# Side-chain substitutions in a minibinder against a DUF5655 protein

The target is a DUF5655 domain-containing protein from Alphaproteobacteria.

Target sequence: MKFAQSLGSDVEIAPKKTSVSLRRKKQFALITPAIKTRIDLGVALKGEEPTARLETYNAMCSHRIRLEAVSDFDDDAKGWVKDAYSRSG

Starting binder: MSEEEFFEKKLSEEEKEEYRKMAKEKAKNLNKVLKEENPSLEEIKGAIDAFINVRYVLAYQEEGISYKLIILMAIIIFDIILIILKASQ

Structure prediction before any mutation:
Amino acid sequence: MKFAQSLGSDVEIAPKKTSVSLRRKKQFALITPAIKTRIDLGVALKGEEPTARLETYNAMCSHRIRLEAVSDFDDDAKGWVKDAYSRSG
Amino acid sequence: MSEEEFFEKKLSEEEKEEYRKMAKEKAKNLNKVLKEENPSLEEIKGAIDAFINVRYVLAYQEEGISYKLIILMAIIIFDIILIILKASQ
């Protein structure tokens, strides 16, 4: 059913023990309050070459982006989330 | 500040489990809103805020996460949902 279908209807948000998971068929993002001043935004981009901003992370989310303020969630970070979302469907 | 004093209260493991159950319930409602035919941005934001307020208690107890980071988490989740809504077009 595609007429008037809600955008984002294939996305589920699941609380985990210390994190918030965003999923389609599989997890594409994982939001973790890593320390008092920083959130780690995990993104499922398996195979992507790491950079200073897109670091290797763990088996549940291949990479992470460190966010200390709203301005850190910039166009690069948004692009990585969009890519991870695309790959998980 | 009385809100800070409230949130500094140490919770038992049983009380934390109650908050975990509440977080799941709020996440279920948020996911229901995301699946609606035409959810308003106000509905989405309200559901995110409700979920994050419950998660704040757990994050504060387990990680010492400040109110500033809880606000940041809510904003990041909302922005990711907006990206997903655009990408689903």
């Amino acid at each position: 059913m595609k007429f008037a279908q809600s955008l984002g209807s294939d996305v589920e948000i699941a609380p985990k023990k210390t994190s918030v998971s965003l999923r389609r068929k599989k997890q594409f993002a994982l939001i973790t309050p890593a320390i008092k001043t920083r959130i780690d935004l995990g993104v499922a981009l398996k195979g992507e070459e790491p950079t200073a901003r897109l670091e290797t992370y763990n088996a549940m989310c291949s990479h992470r982006i460190r966010l200390e303020a709203v301005s850190d969630f910039d166009d690069d970070a948004k692009g990585w989330v969009k890519d991870a979302y695309s790959r998980s469907g | 500040m009385s809100e800070e004093e409230f949130f500094e209260k140490k919770l038992s493991e049983e009380e934390k489990e109650e908050y975990r159950k509440m977080a799941k319930e709020k996440a279920k409602n948020l996911n229901k809103v995301l699946k609606e035919e035409n959810p308003s941005l106000e509905e989405i934001k309200g559901a995110i805020d409700a979920f994050i307020n419950v998660r704040y208690v757990l994050a504060y107890q387990e990680e010492g996460i400040s109110y500033k980071l809880i606000i940041l988490m809510a904003i990041i989740i909302f922005d990711i949902i907006l990206i997903i809504l655009k990408a689903s077009q």

All structures and all effects on binding described here are computed, not measured.

## The target's 33–39 segment and surrounding surfaces

Changing binder leucine 69 to glutamine yields a candidate predicted to grip the target more firmly than the starting design. Leucine only packs against target residues 36–39. Glutamine keeps most of that packing and adds hydrogen bonds to the backbone of target Ala34, Lys36 and Arg38, suggesting that this loop has polar groups a hydrocarbon cannot satisfy. This becomes the working design.

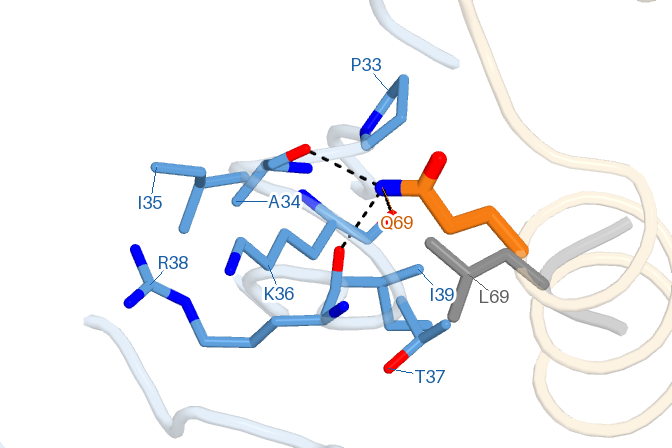
Leucine 69 to glutamine beside target residues 33–39, with the old side chain gray, the new one orange and the target blue. In every panel, a dashed line is a polar contact in that particular model; a bond that most other predictions lack is treated as absent in the text.

The predicted effect of leucine 72 to alanine on affinity is detrimental. Leucine lies against target Ile39, Glu68, Ala69 and Val70, whereas alanine only grazes Ile39 and Val70. The methyl group is probably too small to cover this largely nonpolar patch, and leucine stays.

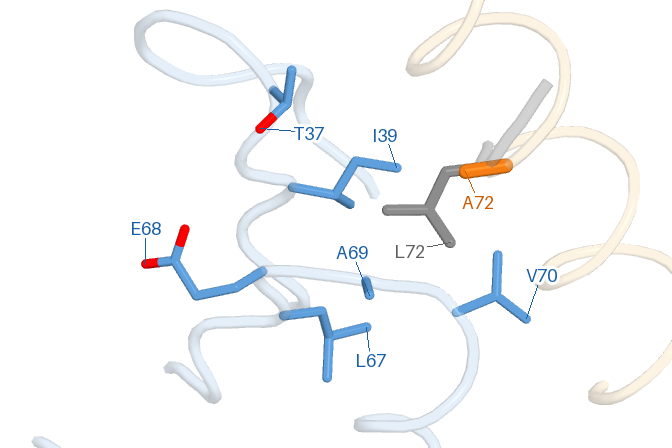
Leucine 72 to alanine near target Ile39 and residues 67–70.

With alanine 59 to leucine, isoleucine 83 to leucine and alanine 87 to leucine, the complex is expected to form more readily. Neither alanine has a steady contact, but Leu59 reaches target Thr18 and Leu87 meets target Lys82 and Tyr85. Position 83 trades target Phe73 for Val81. Added nonpolar coverage plausibly helps, although no single substitution can be credited. All three enter the working design.

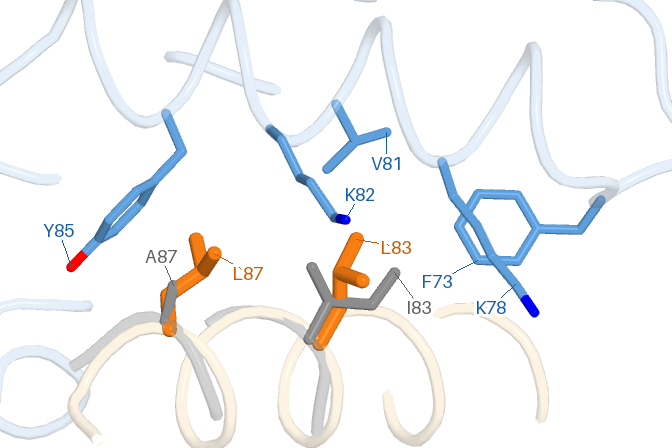
Isoleucine 83 and alanine 87, each to leucine, near target Lys78, Val81, Lys82 and Tyr85.

In the model, glutamate 37 to isoleucine, glutamine 69 to methionine and leucine 83 to alanine greatly destabilize the complex. Methionine packs along the target loop but cannot replace glutamine's hydrogen bonds, and Ala83 keeps target Lys78 while losing Val81 and Lys82. Either loss could matter. Position 37 has only marginal contact in both forms. The candidate is dropped.

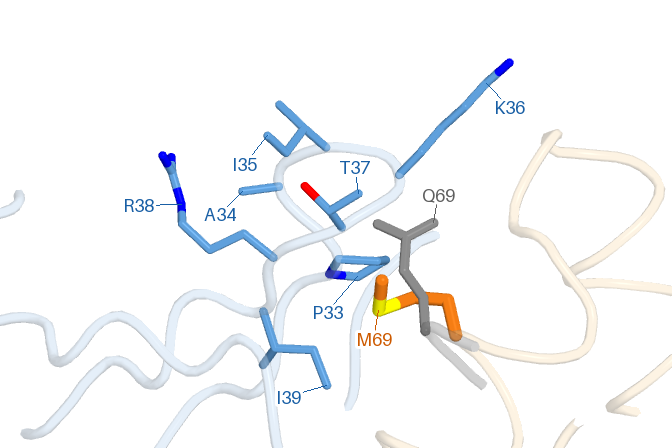
Glutamine 69 to methionine beside target residues 33–39.

## The target's 11–20 stretch and other contact sites

The binder is changed by phenylalanine 51 to valine, arginine 55 to tryptophan and leucine 72 to phenylalanine. Predicted binding is impaired, so the working design stands. Val51 retains target Pro15 but no longer reaches Ile13 or Val20. Trp55 packs more widely than arginine but gives up hydrogen bonds to the backbone of target Thr18 and Ser19. Phe72 keeps leucine's partners, so the visible losses lie mainly along the 11–20 stretch.

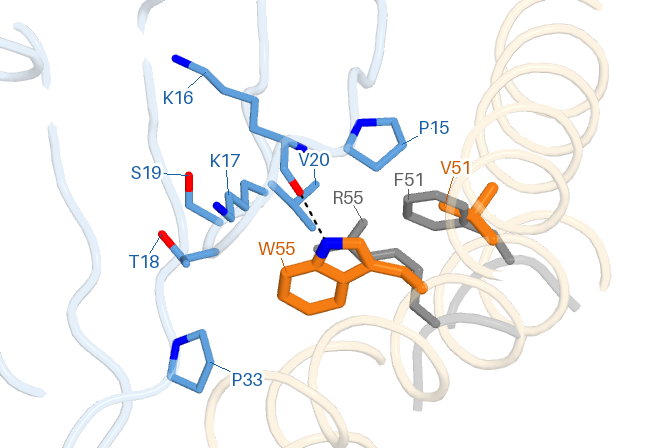
Arginine 55 to tryptophan and phenylalanine 51 to valine near target residues 15–20 and Pro33.

Arginine 55 to threonine, leucine 59 to serine and leucine 87 to tryptophan give a binder expected to hold the target less firmly. Thr55 lacks arginine's backbone hydrogen bonds, and Ser59 exchanges packing on target Thr18 for a hydrogen bond to the Lys17 backbone. Trp87 reaches target Val81 while binder Leu83 loses Val81 and Lys82, so the large ring may crowd its neighbor. None is kept.

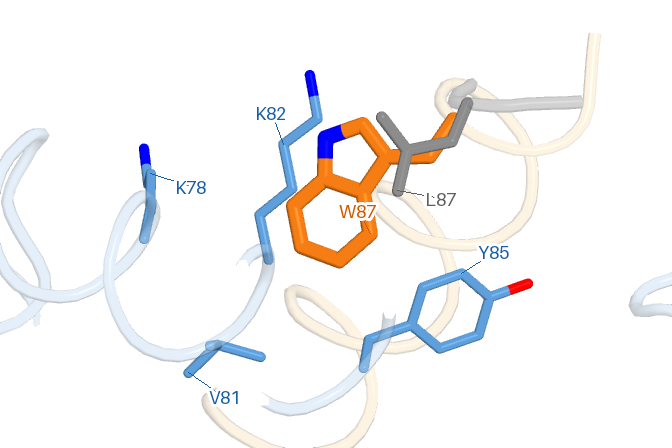
Leucine 87 to tryptophan near target Val81, Lys82 and Tyr85.

For leucine 34 to arginine, phenylalanine 51 to tyrosine and isoleucine 75 to valine, the computed effect on affinity is strongly detrimental. Arg34 leaves target Ile13 and bonds to the Val11 backbone. Tyr51 loses target Ile13 and Val20, while Val75 still touches target Val70. Uncovering the hydrophobic Ile13 is a plausible cause, and the set is discarded.

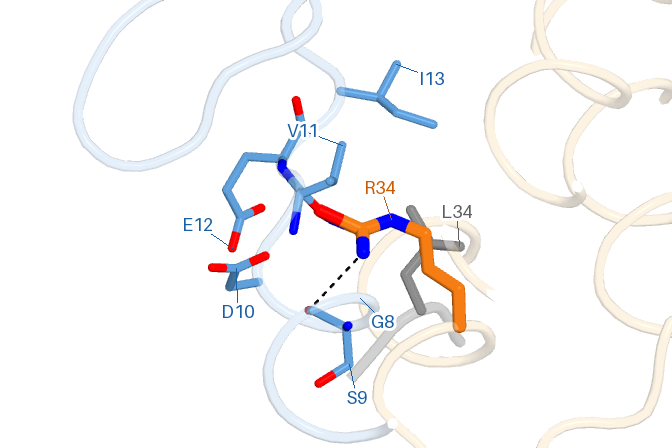
Leucine 34 to arginine beside target residues 8–13.

If the binder undergoes arginine 55 to tyrosine, serine 66 to asparagine and methionine 73 to lysine, the complex is predicted to form far less readily. Methionine rests on target Ile31, Pro33 and Ile39. Lysine keeps only the Ile39 packing and bonds to the backbone of Pro33 and Arg38, bringing a charge to a surface that probably prefers none. Tyr55 trades hydrogen bonds for packing on target Val20 and Pro33, and position 66 loses its faint contacts. The binder also shifts on the target, and the candidate is rejected.

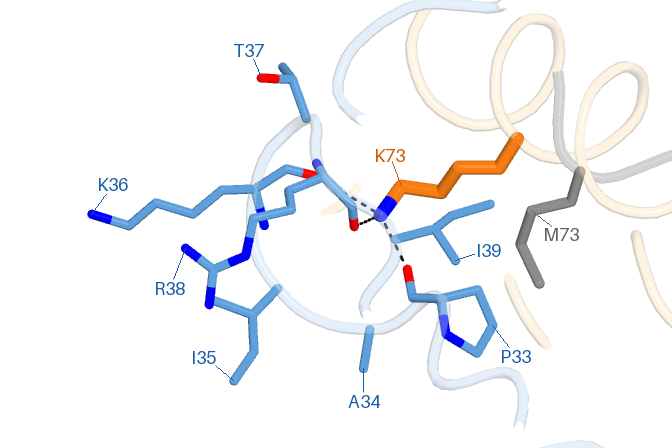
Methionine 73 to lysine beside target residues 33–39, with the old binder overlaid on the new pose.

The modelled outcome of leucine 30 to glutamine, arginine 55 to alanine and leucine 87 to threonine is a much less stable complex. Gln30 only brushes target Ile13, Ala55 has none of arginine's contacts, and Thr87 keeps target Lys82 but loses Tyr85. Each site gives something up, so the cost cannot be apportioned. The working design is unchanged.

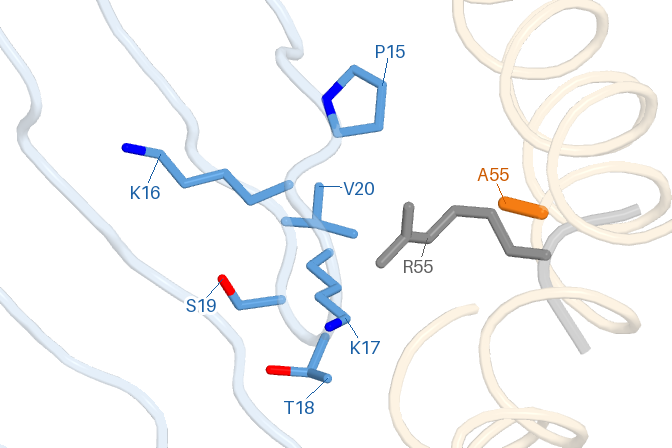
Arginine 55 to alanine beside target residues 15–20.

## The binder's third helix and its partners

The next substitution is serine 88 to asparagine, which has essentially no net effect on predicted binding. Serine packs against target Ser6 and Leu7, whereas asparagine hydrogen-bonds to target Tyr85. The exchange appears even, and serine remains for this comparison's successor.

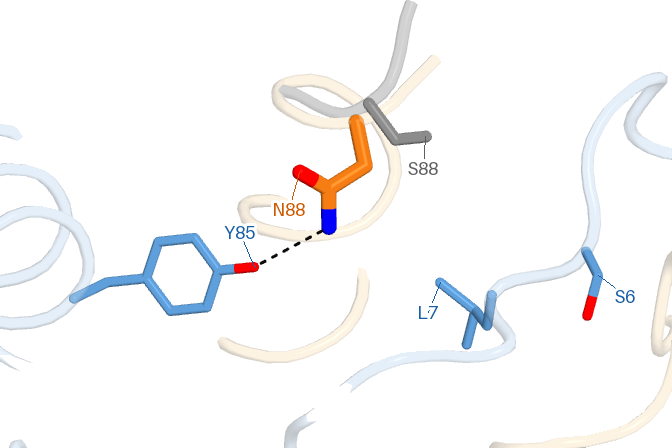
Serine 88 to asparagine near target Ser6, Leu7 and Tyr85.

Isoleucine 75 to valine, isoleucine 76 to tyrosine and serine 88 to isoleucine yield a binder predicted to grip about as firmly as the working design. Val75 keeps target Val70. Tyr76 preserves packing on target Ile39, Leu67 and Phe73 and adds a hydrogen bond to the Ala69 backbone, while Ile88 moves from target Ser6 and Leu7 to Tyr85. The hydrophobic contacts largely survive, which may explain the tolerance. The set is not adopted.

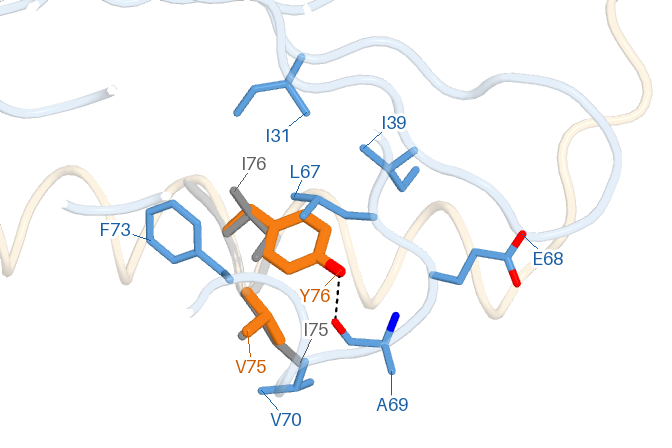
Isoleucine 76 to tyrosine and isoleucine 75 to valine near target Ile39, Leu67, Ala69, Val70 and Phe73.

## Contacts across the binder's three helices

The expected effect of alanine 27 to methionine, leucine 34 to methionine and leucine 87 to phenylalanine on affinity is unfavorable. Positions 27 and 87 keep their partners, but Met34 only skims target Ile13 and nearby residues. Binder Phe51 also loses target Ile13 and Val20. Looser packing on this patch may be responsible, and the candidate is set aside.

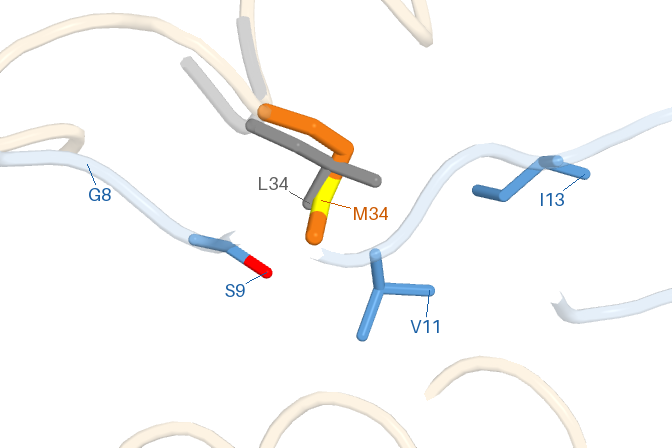
Leucine 34 to methionine near target Gly8, Ser9, Val11 and Ile13.

With asparagine 31 to glycine, leucine 59 to arginine and leucine 72 to proline, the modelled complex forms much less readily. Gly31 loses the hydrogen bond to the target Ile13 backbone, Pro72 keeps only a trace of contact with target Val70, and Arg59 moves from target Thr18 to Ala34 and Ile35. The binder settles in a different position. Glycine and proline both tend to disrupt helices, which may compound the losses. Nothing is carried forward.

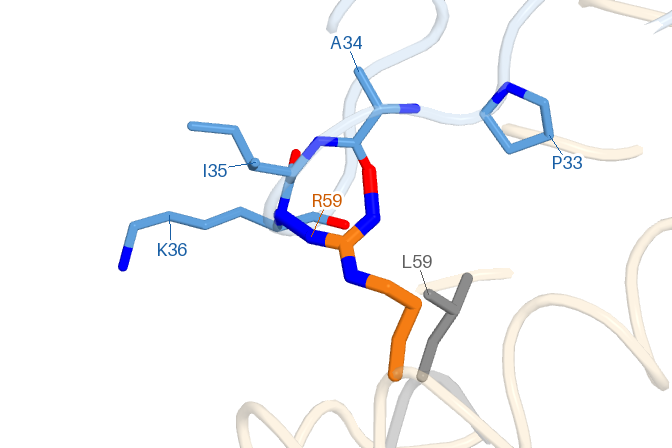
Leucine 59 to arginine beside target residues 33–36, with the old binder overlaid on the new pose.

Arginine 55 to isoleucine, methionine 73 to phenylalanine and leucine 83 to alanine are predicted to destabilize the complex severely. Ile55 forfeits arginine's hydrogen bonds, and Ala83 loses nearly all contact with target Lys78, Val81 and Lys82. Phe73 keeps methionine's partners and adds target Val20, though binder Gln69 loses target Ile39, perhaps because of the ring's bulk. The working design is retained.

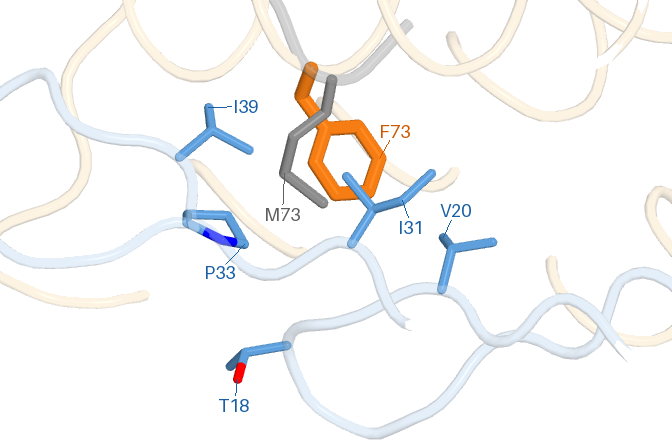
Methionine 73 to phenylalanine near target Val20, Ile31, Pro33 and Ile39.

The binder is changed by arginine 55 to isoleucine, tyrosine 60 to lysine and serine 88 to asparagine. Predicted binding is enhanced, and this becomes the working design. Ile55 hardly touches target Pro15, position 60 has no steady contact before or after, and Asn88, neutral when tested alone, meets target Gly8 and hydrogen-bonds to Tyr85. The first helix changes partners: binder Lys35 gains a salt bridge to target Glu12 and Ala23 meets target Pro15, while Leu34 leaves target Ile13. The contacts do not clearly explain the gain, but Arg55's hydrogen bonds are evidently dispensable here.

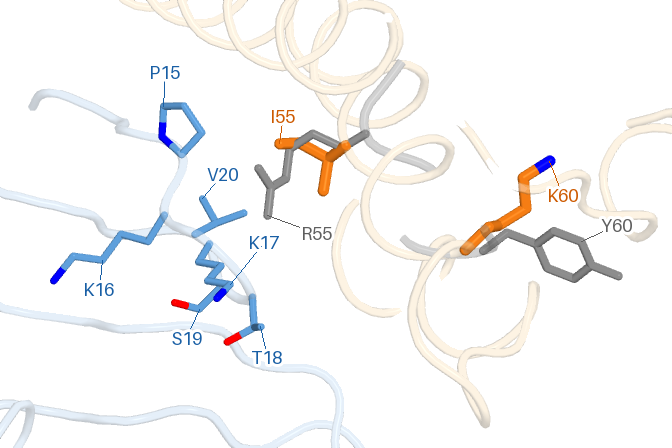
Arginine 55 to isoleucine and tyrosine 60 to lysine, with target residues 15–20.

Asparagine 31 to alanine, leucine 59 to arginine and glutamine 69 to leucine give a binder computed to hold the target less tightly. Ala31 cannot bond to the target Ile13 backbone, and Leu69 offers the target loop packing alone. Arg59 gains a hydrogen bond to the backbone of target Thr18 but loses Pro33. The lost backbone bonds are likely contributors, and the set is dropped.

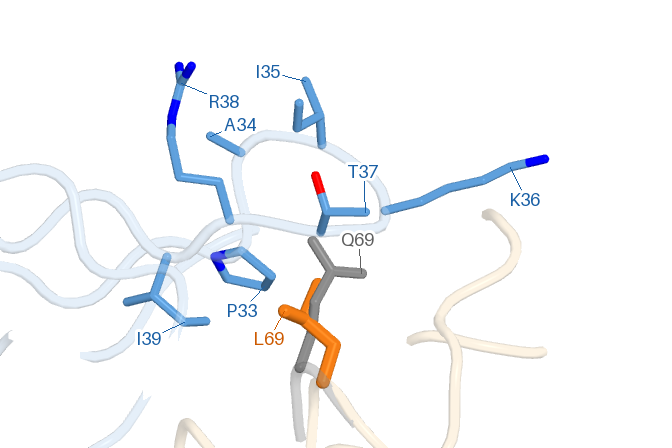
Glutamine 69 to leucine beside target residues 33–39.

For asparagine 31 to lysine, glutamine 69 to asparagine and leucine 87 to glutamate, the predicted effect on affinity is detrimental. Lys31 forms a salt bridge with target Glu12, but binder Lys35 loses its own, and the Ile13 backbone bond disappears. Asn69 keeps glutamine's hydrogen bonds but no longer reaches target Ile39. Glu87 pairs with target Lys82 and leaves Tyr85. The new charge pairs apparently do not repay these losses, and none is kept.

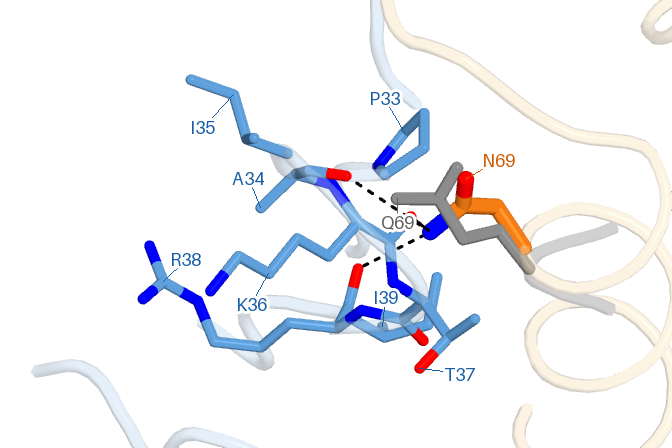
Glutamine 69 to asparagine beside target residues 33–39.

If the binder undergoes alanine 23 to tyrosine, leucine 30 to isoleucine and isoleucine 76 to tyrosine, the complex is expected to form less readily. All three keep their packing partners, and Tyr23 and Tyr76 add hydrogen bonds to the backbone of target Lys16 and Ala69, respectively. The contacts do not account for the decline. The working design stands.

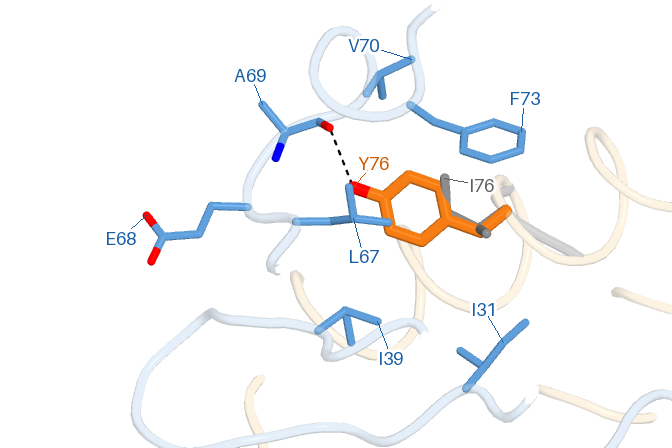
Isoleucine 76 to tyrosine near target Ile39, Leu67, Ala69 and Phe73.

## The resulting interface

The best design carries Ile55, Leu59, Lys60, Gln69, Leu83, Leu87 and Asn88. It is predicted to bind far better than the starting design, and its interface is modelled with confidence.

Final binder: MSEEEFFEKKLSEEEKEEYRKMAKEKAKNLNKVLKEENPSLEEIKGAIDAFINVIYVLLKQEEGISYKQIILMAIIIFDIILLILKLNQ

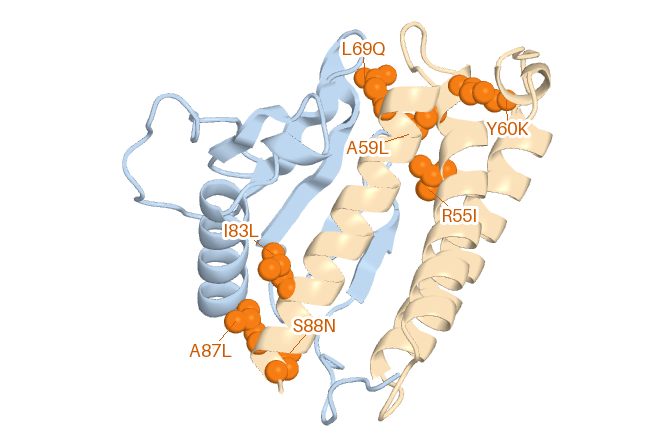
The whole final complex, with the target pale blue, the binder pale orange and the side chains that differ from the start as orange spheres.

The predictions favor a hydrophobic third helix, with binder Leu72, Met73, Ile76, Ile80 and Ile84 covering target Ile31, Ile39, Val70, Phe73 and their neighbors. They also favor glutamine at binder position 69, which both bonds to the target's loop backbone and packs on Ile39. Only positions 69 and 72 show an effect from a lone substitution, so the other preferences are less certain.

On the flanks, the favored binder residues are Phe51 against target Ile13, Pro15 and Val20, Asn31 at the Ile13 backbone, Leu59 against target Thr18 and Pro33, and Leu83 and Leu87 along the target's 78–85 helix. Binder position 88 is tolerant, and position 55 need not form hydrogen bonds.

The predictions argue against alanine at binder positions 72 or 83, proline at 72, a charge at 73, a nonpolar side chain at 69, and substitutions that pull Phe51 off its patch. Extra hydrogen bonds or salt bridges do not by themselves improve predicted binding, particularly when nonpolar packing is lost in exchange.